Client: A lysine at the end of a target helix touches two VL loops of my antibody Fv. The target is a LexA repressor DNA-binding domain-containing protein.

Target sequence: MGENFNYDFRTPLQKQQDERKKNIIAMFADFRAKAPAETSDSRIMLAVSQRVGCTQQNVRVILIKAGLITPKKRRAAVRK

Starting Fv: VH: EVQLVQSGAEVKKPGASVKVSCKASGYIPKLDYAYWVRQAPGQGLEWIGEILPLVAHTNFNEKFKSRATLTVDTSTSTAYLELSSLRSEDTAVYYCARGFGFAYWGQGTLVTVSS VL: DIQMTQSPSSLSASVGDRVTITCKASQNINKYVAWFQQKPGKAPKGLIRSASTLQSGVPSRFSGSGSGTDFTLTISSLQPEDFATYYCQQHDSTPYTFGQGTKVEIK

The two are predicted to dock like this:
């Protein structure tokens, strides 16, 4: 019979981290929708980080990987 | 302008499940939620839950959490509500909505649950 | 859960009247109230979000005000197409909840 071949092979820790990332993205979406349009994405990210208890940069990385914000050009081109 | 088109009316027996679809057209921001609301005949509006299509993150009204499943198919811009273990009191028009503040609504899907 | 209480439950008005509907939340919801219009046999239509922000395409005779717990929807000059049932809704925190509705009828 037709079974779903897209089995979830993630470890328990990977599942937990993926859910945390989804929660951060959802919180950003909610805060962005409620905040005034002129409130910067950086201010929204800071608010999310404070609520979750992580760094603003951690939130920023998650949002960049999700395609919701782009790195600023002056910072996005540099890697050590 | 967002337009939402829902699947057609359904007649179900108690204990069955129903799956209602909601296809969106027009511009939809990445951070836009899909909401589900129902209205029993002659009654007010009741929020069932929501899903953020980007990551499939869901929130539910606790009343429905054990019986409701929300999914999305991003390739077709279609959100789905599945409600299981139907009872006669689940007879209602089921609406999807999009946009912050529930700006856009589908036409509704009548689900009738009767023996 | 946040309870939303509308007043009045119904009202009769004439074309051209100023109509005011109030909505009270059981706790502080900041400004996150939405208002909807529903005609018989039709889906609700979004009018206002965040207490006072008019949704796209909504006529300017509709306005909203309030913050905290007390909110008002105003129709400055009632038109024939405005006879409907109106609902408030809090969208501050889940579960989102609706008022019981206010029916606006022709006098």
């Amino acid at each position: 019979m037709g079974e779903n071949f897209n089995y979830d092979f993630r470890t328990p820790l990977q599942k937990q981290q993926d859910e945390r990332k989804k929660n951060i993205i959802a919180m950003f979406a909610d805060f962005r929708a409620k905040a005034p349009a002129e409130t910067s994405d950086s201010r929204i990210m800071l608010a999310v980080s404070q609520r979750v208890g992580c760094t603003q940069q951690n939130v920023r990385v998650i949002l960049i990987k999700a395609g919701l914000i782009t790195p600023k050009k002056r910072r996005a081109a540099v890697r050590k | 302008e967002v337009q939402l088109v829902q699947s057609g009316a359904e007649v179900k027996k108690p204990g069955a499940s129903v799956k209602v679809s909601c296809k969106a057209s027009g511009y939809i921001p990445k951070l836009d939620y899909a909401y589900w609301v129902r209205q029993a005949p002659g009654q007010g509006l009741e929020w069932i839950g929501e899903i953020l299509p980007l990551v499939a993150h869901t929130n539910f009204n606790e009343k429905f959490k054990s019986r409701a499943t929300l999914t999305v198919d991003t390739s077709t811009s279609t959100a789905y509500l599945e409600l299981s273990s139907l009872r006669s009191e689940d007879t209602a028009v089921y609406y999807c909505a999009r946009g912050f503040g529930f700006a856009y609504w589908g036409q509704g899907t009548l689900v009738t649950v009767s023996s | 859960d946040i309870q939303m209480t509308q007043s009045p439950s119904s009202l009769s008005a004439s074309v051209g009247d100023r109509v005011t509907i109030t909505c009270k939340a059981s706790q502080n919801i900041n400004k996150y109230v939405a208002w909807f219009q529903q005609k018989p046999g039709k889906a609700p239509k979004g009018l206002i979000r965040s207490a006072s922000t008019l949704q796209s395409g909504v006529p300017s005779r509709f306005s909203g005000s309030g913050s905290g717990t007390d909110f008002t929807l105003t129709i400055s000059s009632l038109q024939p197409e405005d006879f409907a049932t109106y609902y408030c809704q809090q969208h501050d925190s889940t579960p989102y909840t609706f008022g019981q509705g206010t029916k606006v009828e022709i006098k």

Consultant: That is Lys34. Numbering runs sequentially along each chain; binder residues carry VH or VL, and all others are the target's. Every structure and binding effect here comes from computation rather than measurement.

Client: Briefly: proline in place of VH Leu31, phenylalanine in place of VL Tyr32, and binding?

Consultant: The pair is predicted to impair it severely. VH Leu31 nestles against Phe28, Ala29, Arg32 and Leu68, while VL Tyr32 touches Lys34. The mutant has no reliable pose. Proline may distort CDR-H1, but either replacement could be responsible.

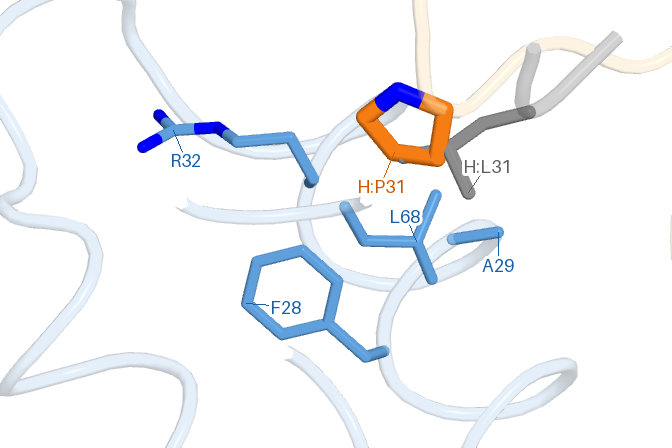
Proline in place of VH Leu31 near Phe28, Ala29, Arg32 and Leu68, with the old side chain gray, the new orange and target residues blue. The close-ups each come from a single predicted structure, whose polar contacts are dashed; the text follows the consensus of the predictions, so the two can differ.

Client: True or false: with leucine in place of VH Tyr33 and glutamate in place of VH Phe100, the mutant binds less tightly than the running best.

Consultant: True, far less tightly in the prediction, with no trustworthy placement. The tyrosine hydrogen-bonds to Ala26's backbone and the phenylalanine rests on Ala33 and Lys34, so both replacements may remove support.

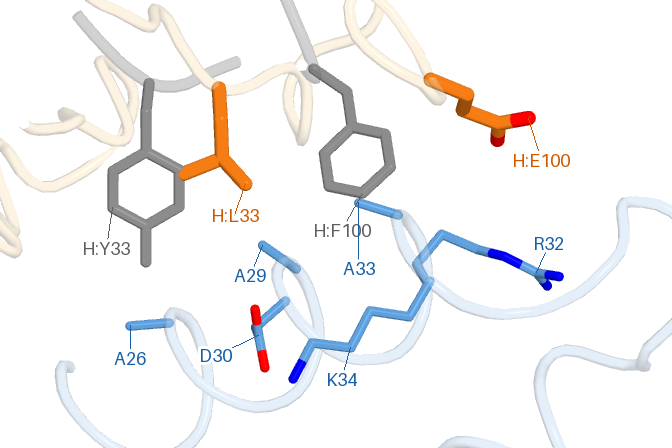
Leucine in place of VH Tyr33 and glutamate in place of VH Phe100, near Ala26, Ala33 and Lys34.

Client: True or false: leucine in place of VH Phe100 plus threonine in place of VL Tyr32 changes binding very little.

Consultant: False; predicted binding improves, making this the running best. The leucine touches Arg32 and Ala33 rather than Ala33 and Lys34. The threonine keeps contact with Lys34 and adds a hydrogen bond to its backbone. VL Tyr96 also reaches Lys34, and VL Thr53 meets Ala37. Together these gains apparently outweigh VH Glu50 approaching the like-charged Asp30 and VH Lys30 losing its bond to Gly67's backbone.

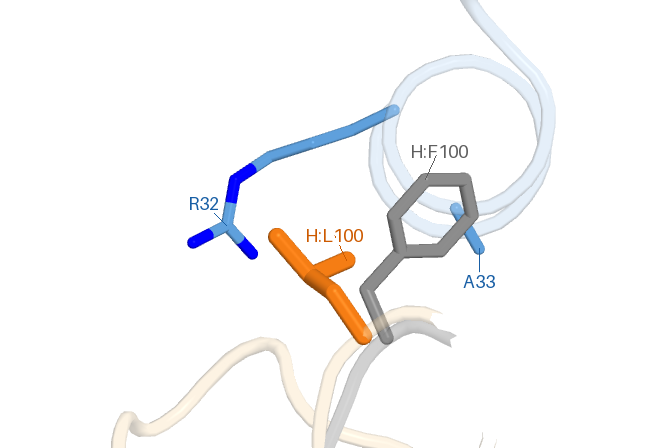
Leucine in place of VH Phe100 beside Arg32 and Ala33, the old binder overlaid on the new pose.

Client: Say whether tyrosine in place of VH Leu31 raises binding.

Consultant: It doesn't; computed binding drops sharply. The pose shifts, the tyrosine touches Ala26 instead of leucine's partners, and VH Lys30 leaves Leu68. The rigid ring probably fits poorly between Arg32 and Leu68.

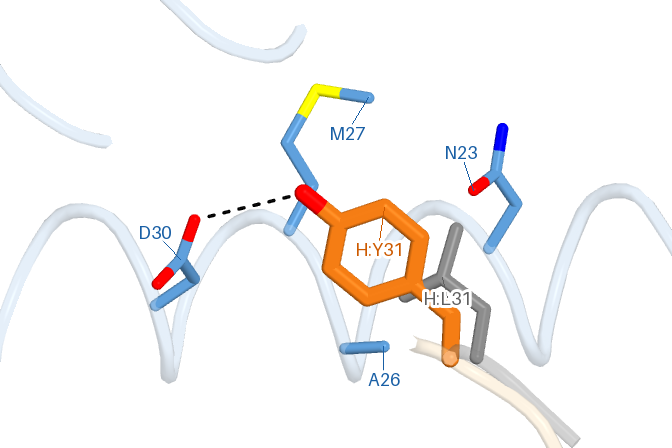
Tyrosine in place of VH Leu31 near Asn23, Ala26, Met27 and Asp30, the old binder overlaid on the new pose.

Client: With phenylalanine in place of VH Leu52 and threonine in place of VL Arg49, what would you anticipate?

Consultant: A steep decline in predicted binding. The leucine lies on Ala26 and Ala29, and the framework arginine touches Ala37. A ring might crowd the helix, but without a dependable pose the cause stays open.

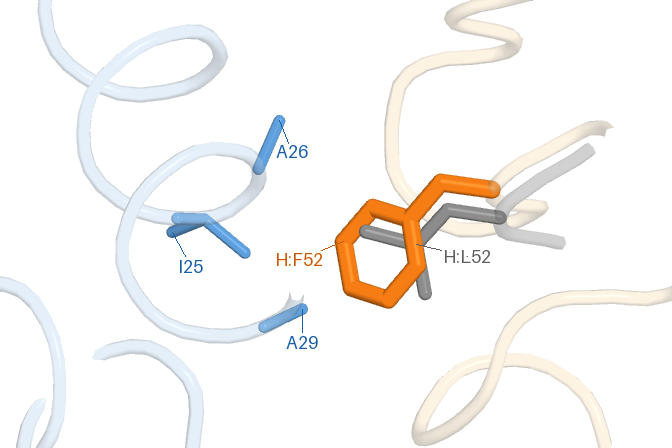
Phenylalanine in place of VH Leu52 near Ile25, Ala26 and Ala29, overlaid on the earlier pose.

Client: What happens with phenylalanine in place of VH Val55 and glutamate in place of VH Leu100?

Consultant: Binding is expected to fall greatly, and no convincing arrangement emerges. The valine fits against Lys22 and Ile25, the leucine against Arg32 and Ala33. Extra bulk or a partly buried charge could be to blame.

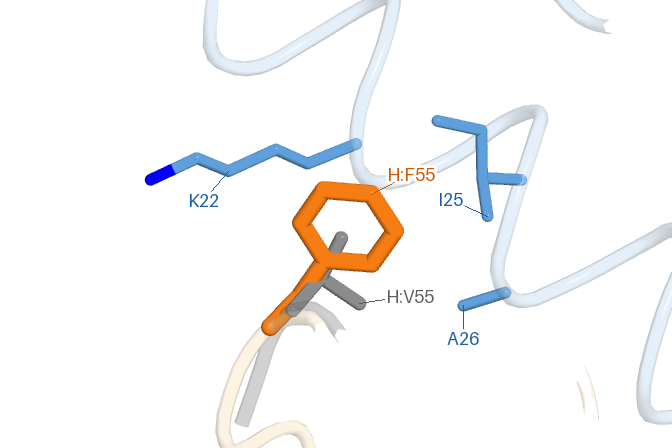
Phenylalanine in place of VH Val55 near Lys22, Ile25 and Ala26, overlaid on the earlier pose.

Client: Briefly: glycine in place of VH Tyr33, and binding?

Consultant: It badly impairs predicted binding and leaves the pose uncertain. Glycine has no side chain to bond with Ala26's backbone or cover Ala29, and may also loosen the loop.

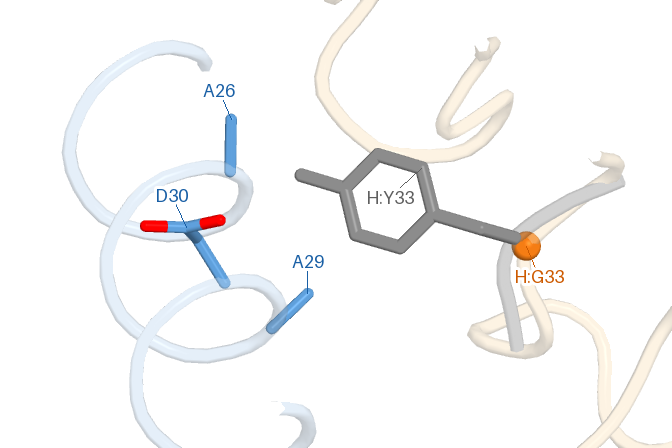
Glycine in place of VH Tyr33 near Ala26, Ala29 and Asp30, overlaid on the earlier pose.

Client: True or false: with lysine in place of VH Tyr33 and asparagine in place of VL Thr32, the mutant binds less tightly.

Consultant: True, as modelled. Lysine trades tyrosine's contacts for a salt bridge with Asp30, and VH Lys30 regains its Gly67 bond. However, asparagine touches Lys34 without the backbone bond, while VL Thr53 and VL Tyr96 lose their contacts. The VL losses may outweigh the gains.

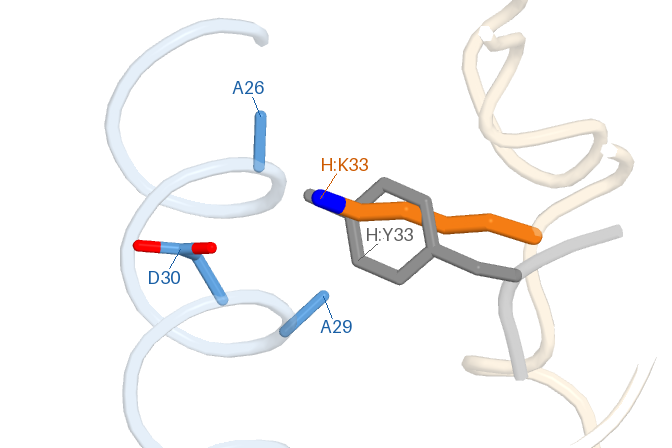
Lysine in place of VH Tyr33 near Ala26, Ala29 and Asp30.

Client: True or false: glutamate in place of VH Tyr33 plus serine in place of VL Thr32 changes binding very little.

Consultant: False; computed binding deteriorates greatly, with no credible pose. Both original residues hydrogen-bond to the target's backbone. Glutamate might repel Asp30, and serine lacks threonine's methyl group, but their effects cannot be separated.

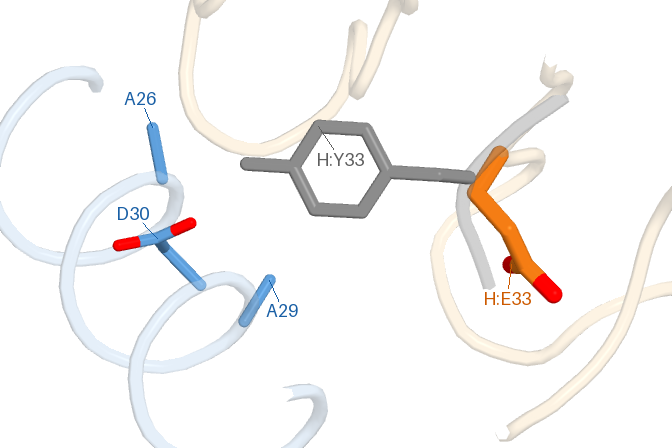
Glutamate in place of VH Tyr33 near Ala26, Ala29 and Asp30, overlaid on the earlier pose.

Client: Say whether isoleucine in place of VH Leu54 raises binding.

Consultant: It does in the prediction, and joins the running best. Both side chains touch Leu68, so the contacts don't explain the gain.

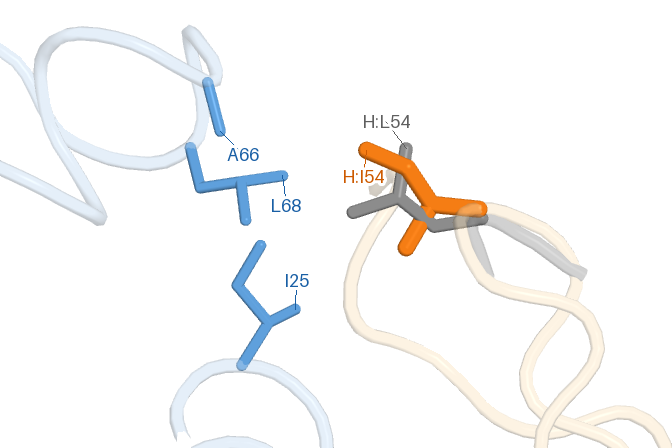
Isoleucine in place of VH Leu54 near Ile25, Ala66 and Leu68.

Client: If you put phenylalanine back in place of VH Leu100, what would you anticipate?

Consultant: A large decline in modelled binding. The ring still meets Arg32 and Ala33, but VH Tyr33 loses a contact with Demarcating Asp30, VL Thr53 with Ala37, and VL Tyr96 with Lys34. The smaller leucine probably lets neighbouring loops settle closer.

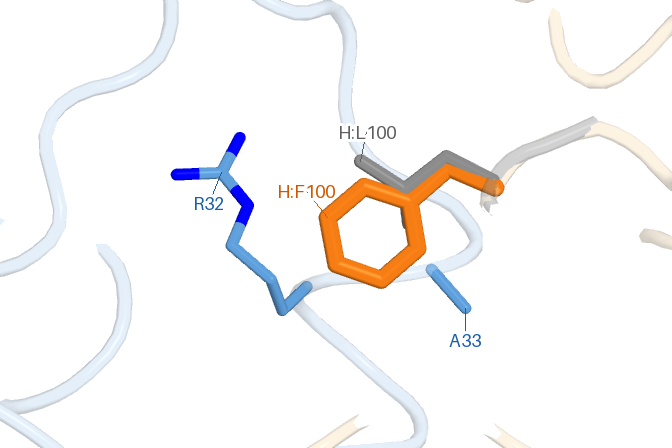
Phenylalanine in place of VH Leu100 beside Arg32 and Ala33.

Client: What happens with tyrosine in place of VH Leu31 and tryptophan in place of VL Thr32?

Consultant: Predicted binding goes far down, and the Fv cannot be placed reliably. This tyrosine is already unfavorable alone, and tryptophan removes the hydroxyl that bonds to Lys34's backbone, though its share is unknown.

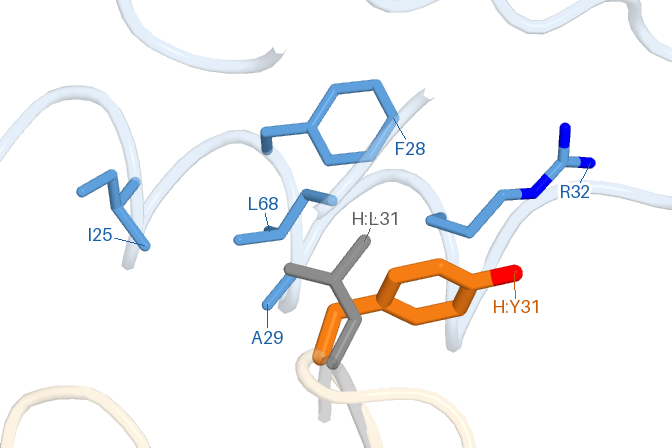
Tyrosine in place of VH Leu31 near Phe28, Ala29, Arg32 and Leu68.

Client: Briefly: arginine in place of VH Leu31, lysine in place of VH Tyr33, and binding?

Consultant: They improve predicted binding, and both enter the running best. Arginine gives up Phe28 and Ala29 but still lies against Arg32 and Leu68, adding a salt bridge with Asp41 and a hydrogen bond to Leu68's backbone. Lysine exchanges the Ala26 bond and Ala29 contact for a salt bridge with Asp30. Elsewhere, VL Lys31 pairs with Glu38, VH Ile54 reaches Ala66, and VH Lys30 moves from Leu68 to Gly67. Long, flexible, positive side chains seem to suit these acidic neighbours, though neither replacement earns the credit alone.

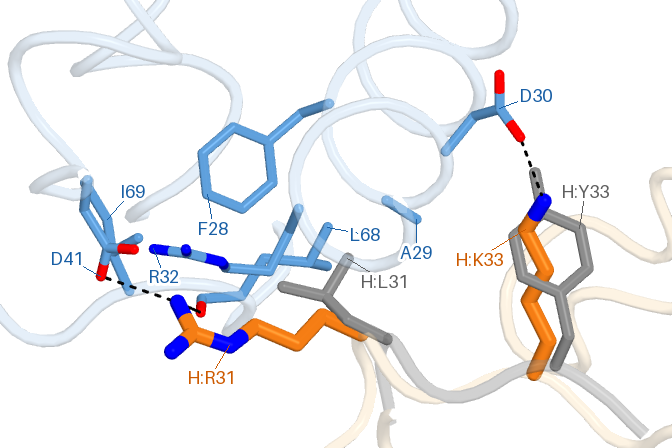
Arginine in place of VH Leu31 and lysine in place of VH Tyr33, near Asp30, Arg32, Asp41 and Leu68.

Client: True or false: with leucine in place of VL Thr32, the mutant binds less tightly.

Consultant: True; computed binding is much weaker. Leucine touches Lys34, but its side chain cannot hydrogen-bond. The Glu38 salt bridge disappears, VL Ser50 leaves Pro36, and VH Leu100 leaves Arg32. VH Arg31 gains Phe28 but nears Arg32's positive charge. Threonine's bond may therefore help position the wider interface.

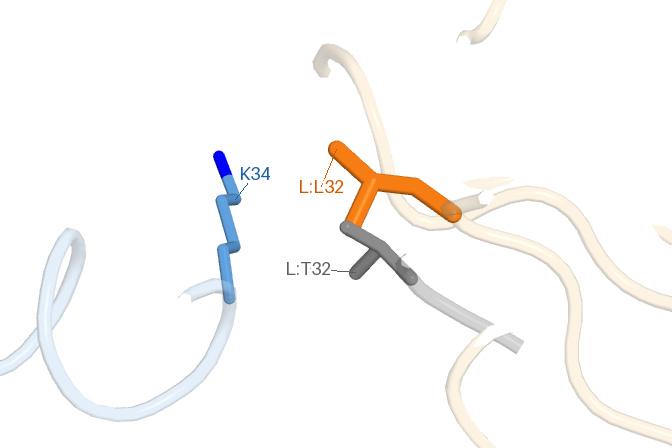
Leucine in place of VL Thr32 beside Lys34.

Client: True or false: alanine in place of VH Leu52 changes binding very little.

Consultant: False; predicted binding deteriorates. Leucine spans Ile25, Ala26 and Ala29, whereas alanine makes no lasting contact, presumably being too short. VH Val55 picks up Ala26, but VH Ile54 loses Ala66 and Leu68.

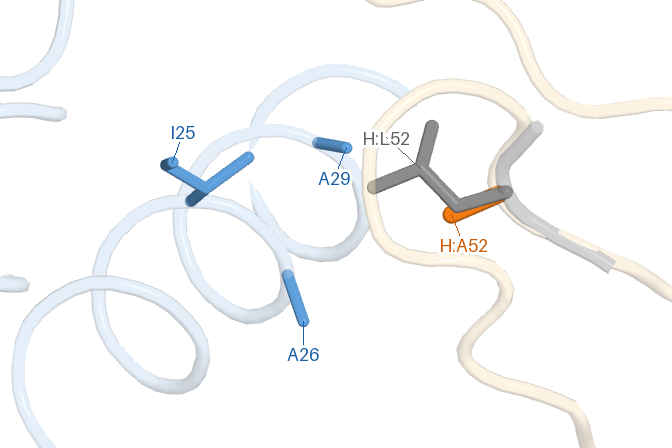
Alanine in place of VH Leu52 near Ile25, Ala26 and Ala29.

Client: Say whether aspartate in place of VL Thr32 raises binding.

Consultant: It doesn't; it lowers modelled binding greatly. Despite its opposite charge, aspartate only grazes Lys34 and loses the backbone bond, perhaps because it cannot donate a hydrogen bond. VH Lys33 gains Ala29, while VH Arg31 again meets Phe28 and approaches the like-charged Arg32.

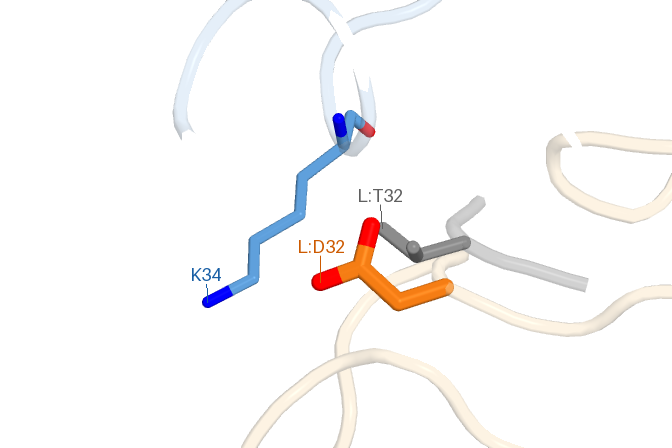
Aspartate in place of VL Thr32 beside Lys34.

Client: Which design is best overall?

Consultant: The one carrying VH Arg31, VH Lys33, VH Ile54, VH Leu100 and VL Thr32. It is predicted to bind far better than the start, with a confidently modelled interface.

Final Fv: VH: EVQLVQSGAEVKKPGASVKVSCKASGYIPKRDKAYWVRQAPGQGLEWIGEILPIVAHTNFNEKFKSRATLTVDTSTSTAYLELSSLRSEDTAVYYCARGLGFAYWGQGTLVTVSS VL: DIQMTQSPSSLSASVGDRVTITCKASQNINKTVAWFQQKPGKAPKGLIRSASTLQSGVPSRFSGSGSGTDFTLTISSLQPEDFATYYCQQHDSTPYTFGQGTKVEIK

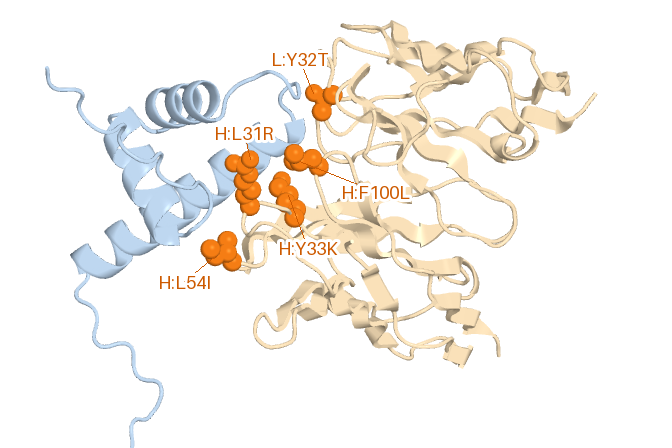
The final complex, target pale blue and binder pale orange, with side chains that differ from the start as orange spheres.

Client: What does this target want from a binder?

Consultant: The predictions favor aliphatic side chains on its nonpolar surface: VH Leu52 over Ile25, Ala26 and Ala29, VH Ile54 against Ala66 and Leu68, and VH Leu100 beside Arg32 and Ala33. They favor VH Arg31 and VH Lys33 together, reaching Asp41 and Asp30. At Lys34, they prefer the small hydroxyl-bearing VL Thr32 bonding to the backbone, supported by VL Asp92 and VL Tyr96.

They disfavor tyrosine at VH position 31, phenylalanine at VH position 100, glycine at VH position 33, alanine at VH position 52, and leucine or aspartate at VL position 32. Glutamate at VH position 33 or 100 also looks risky, though that evidence comes only from paired replacements.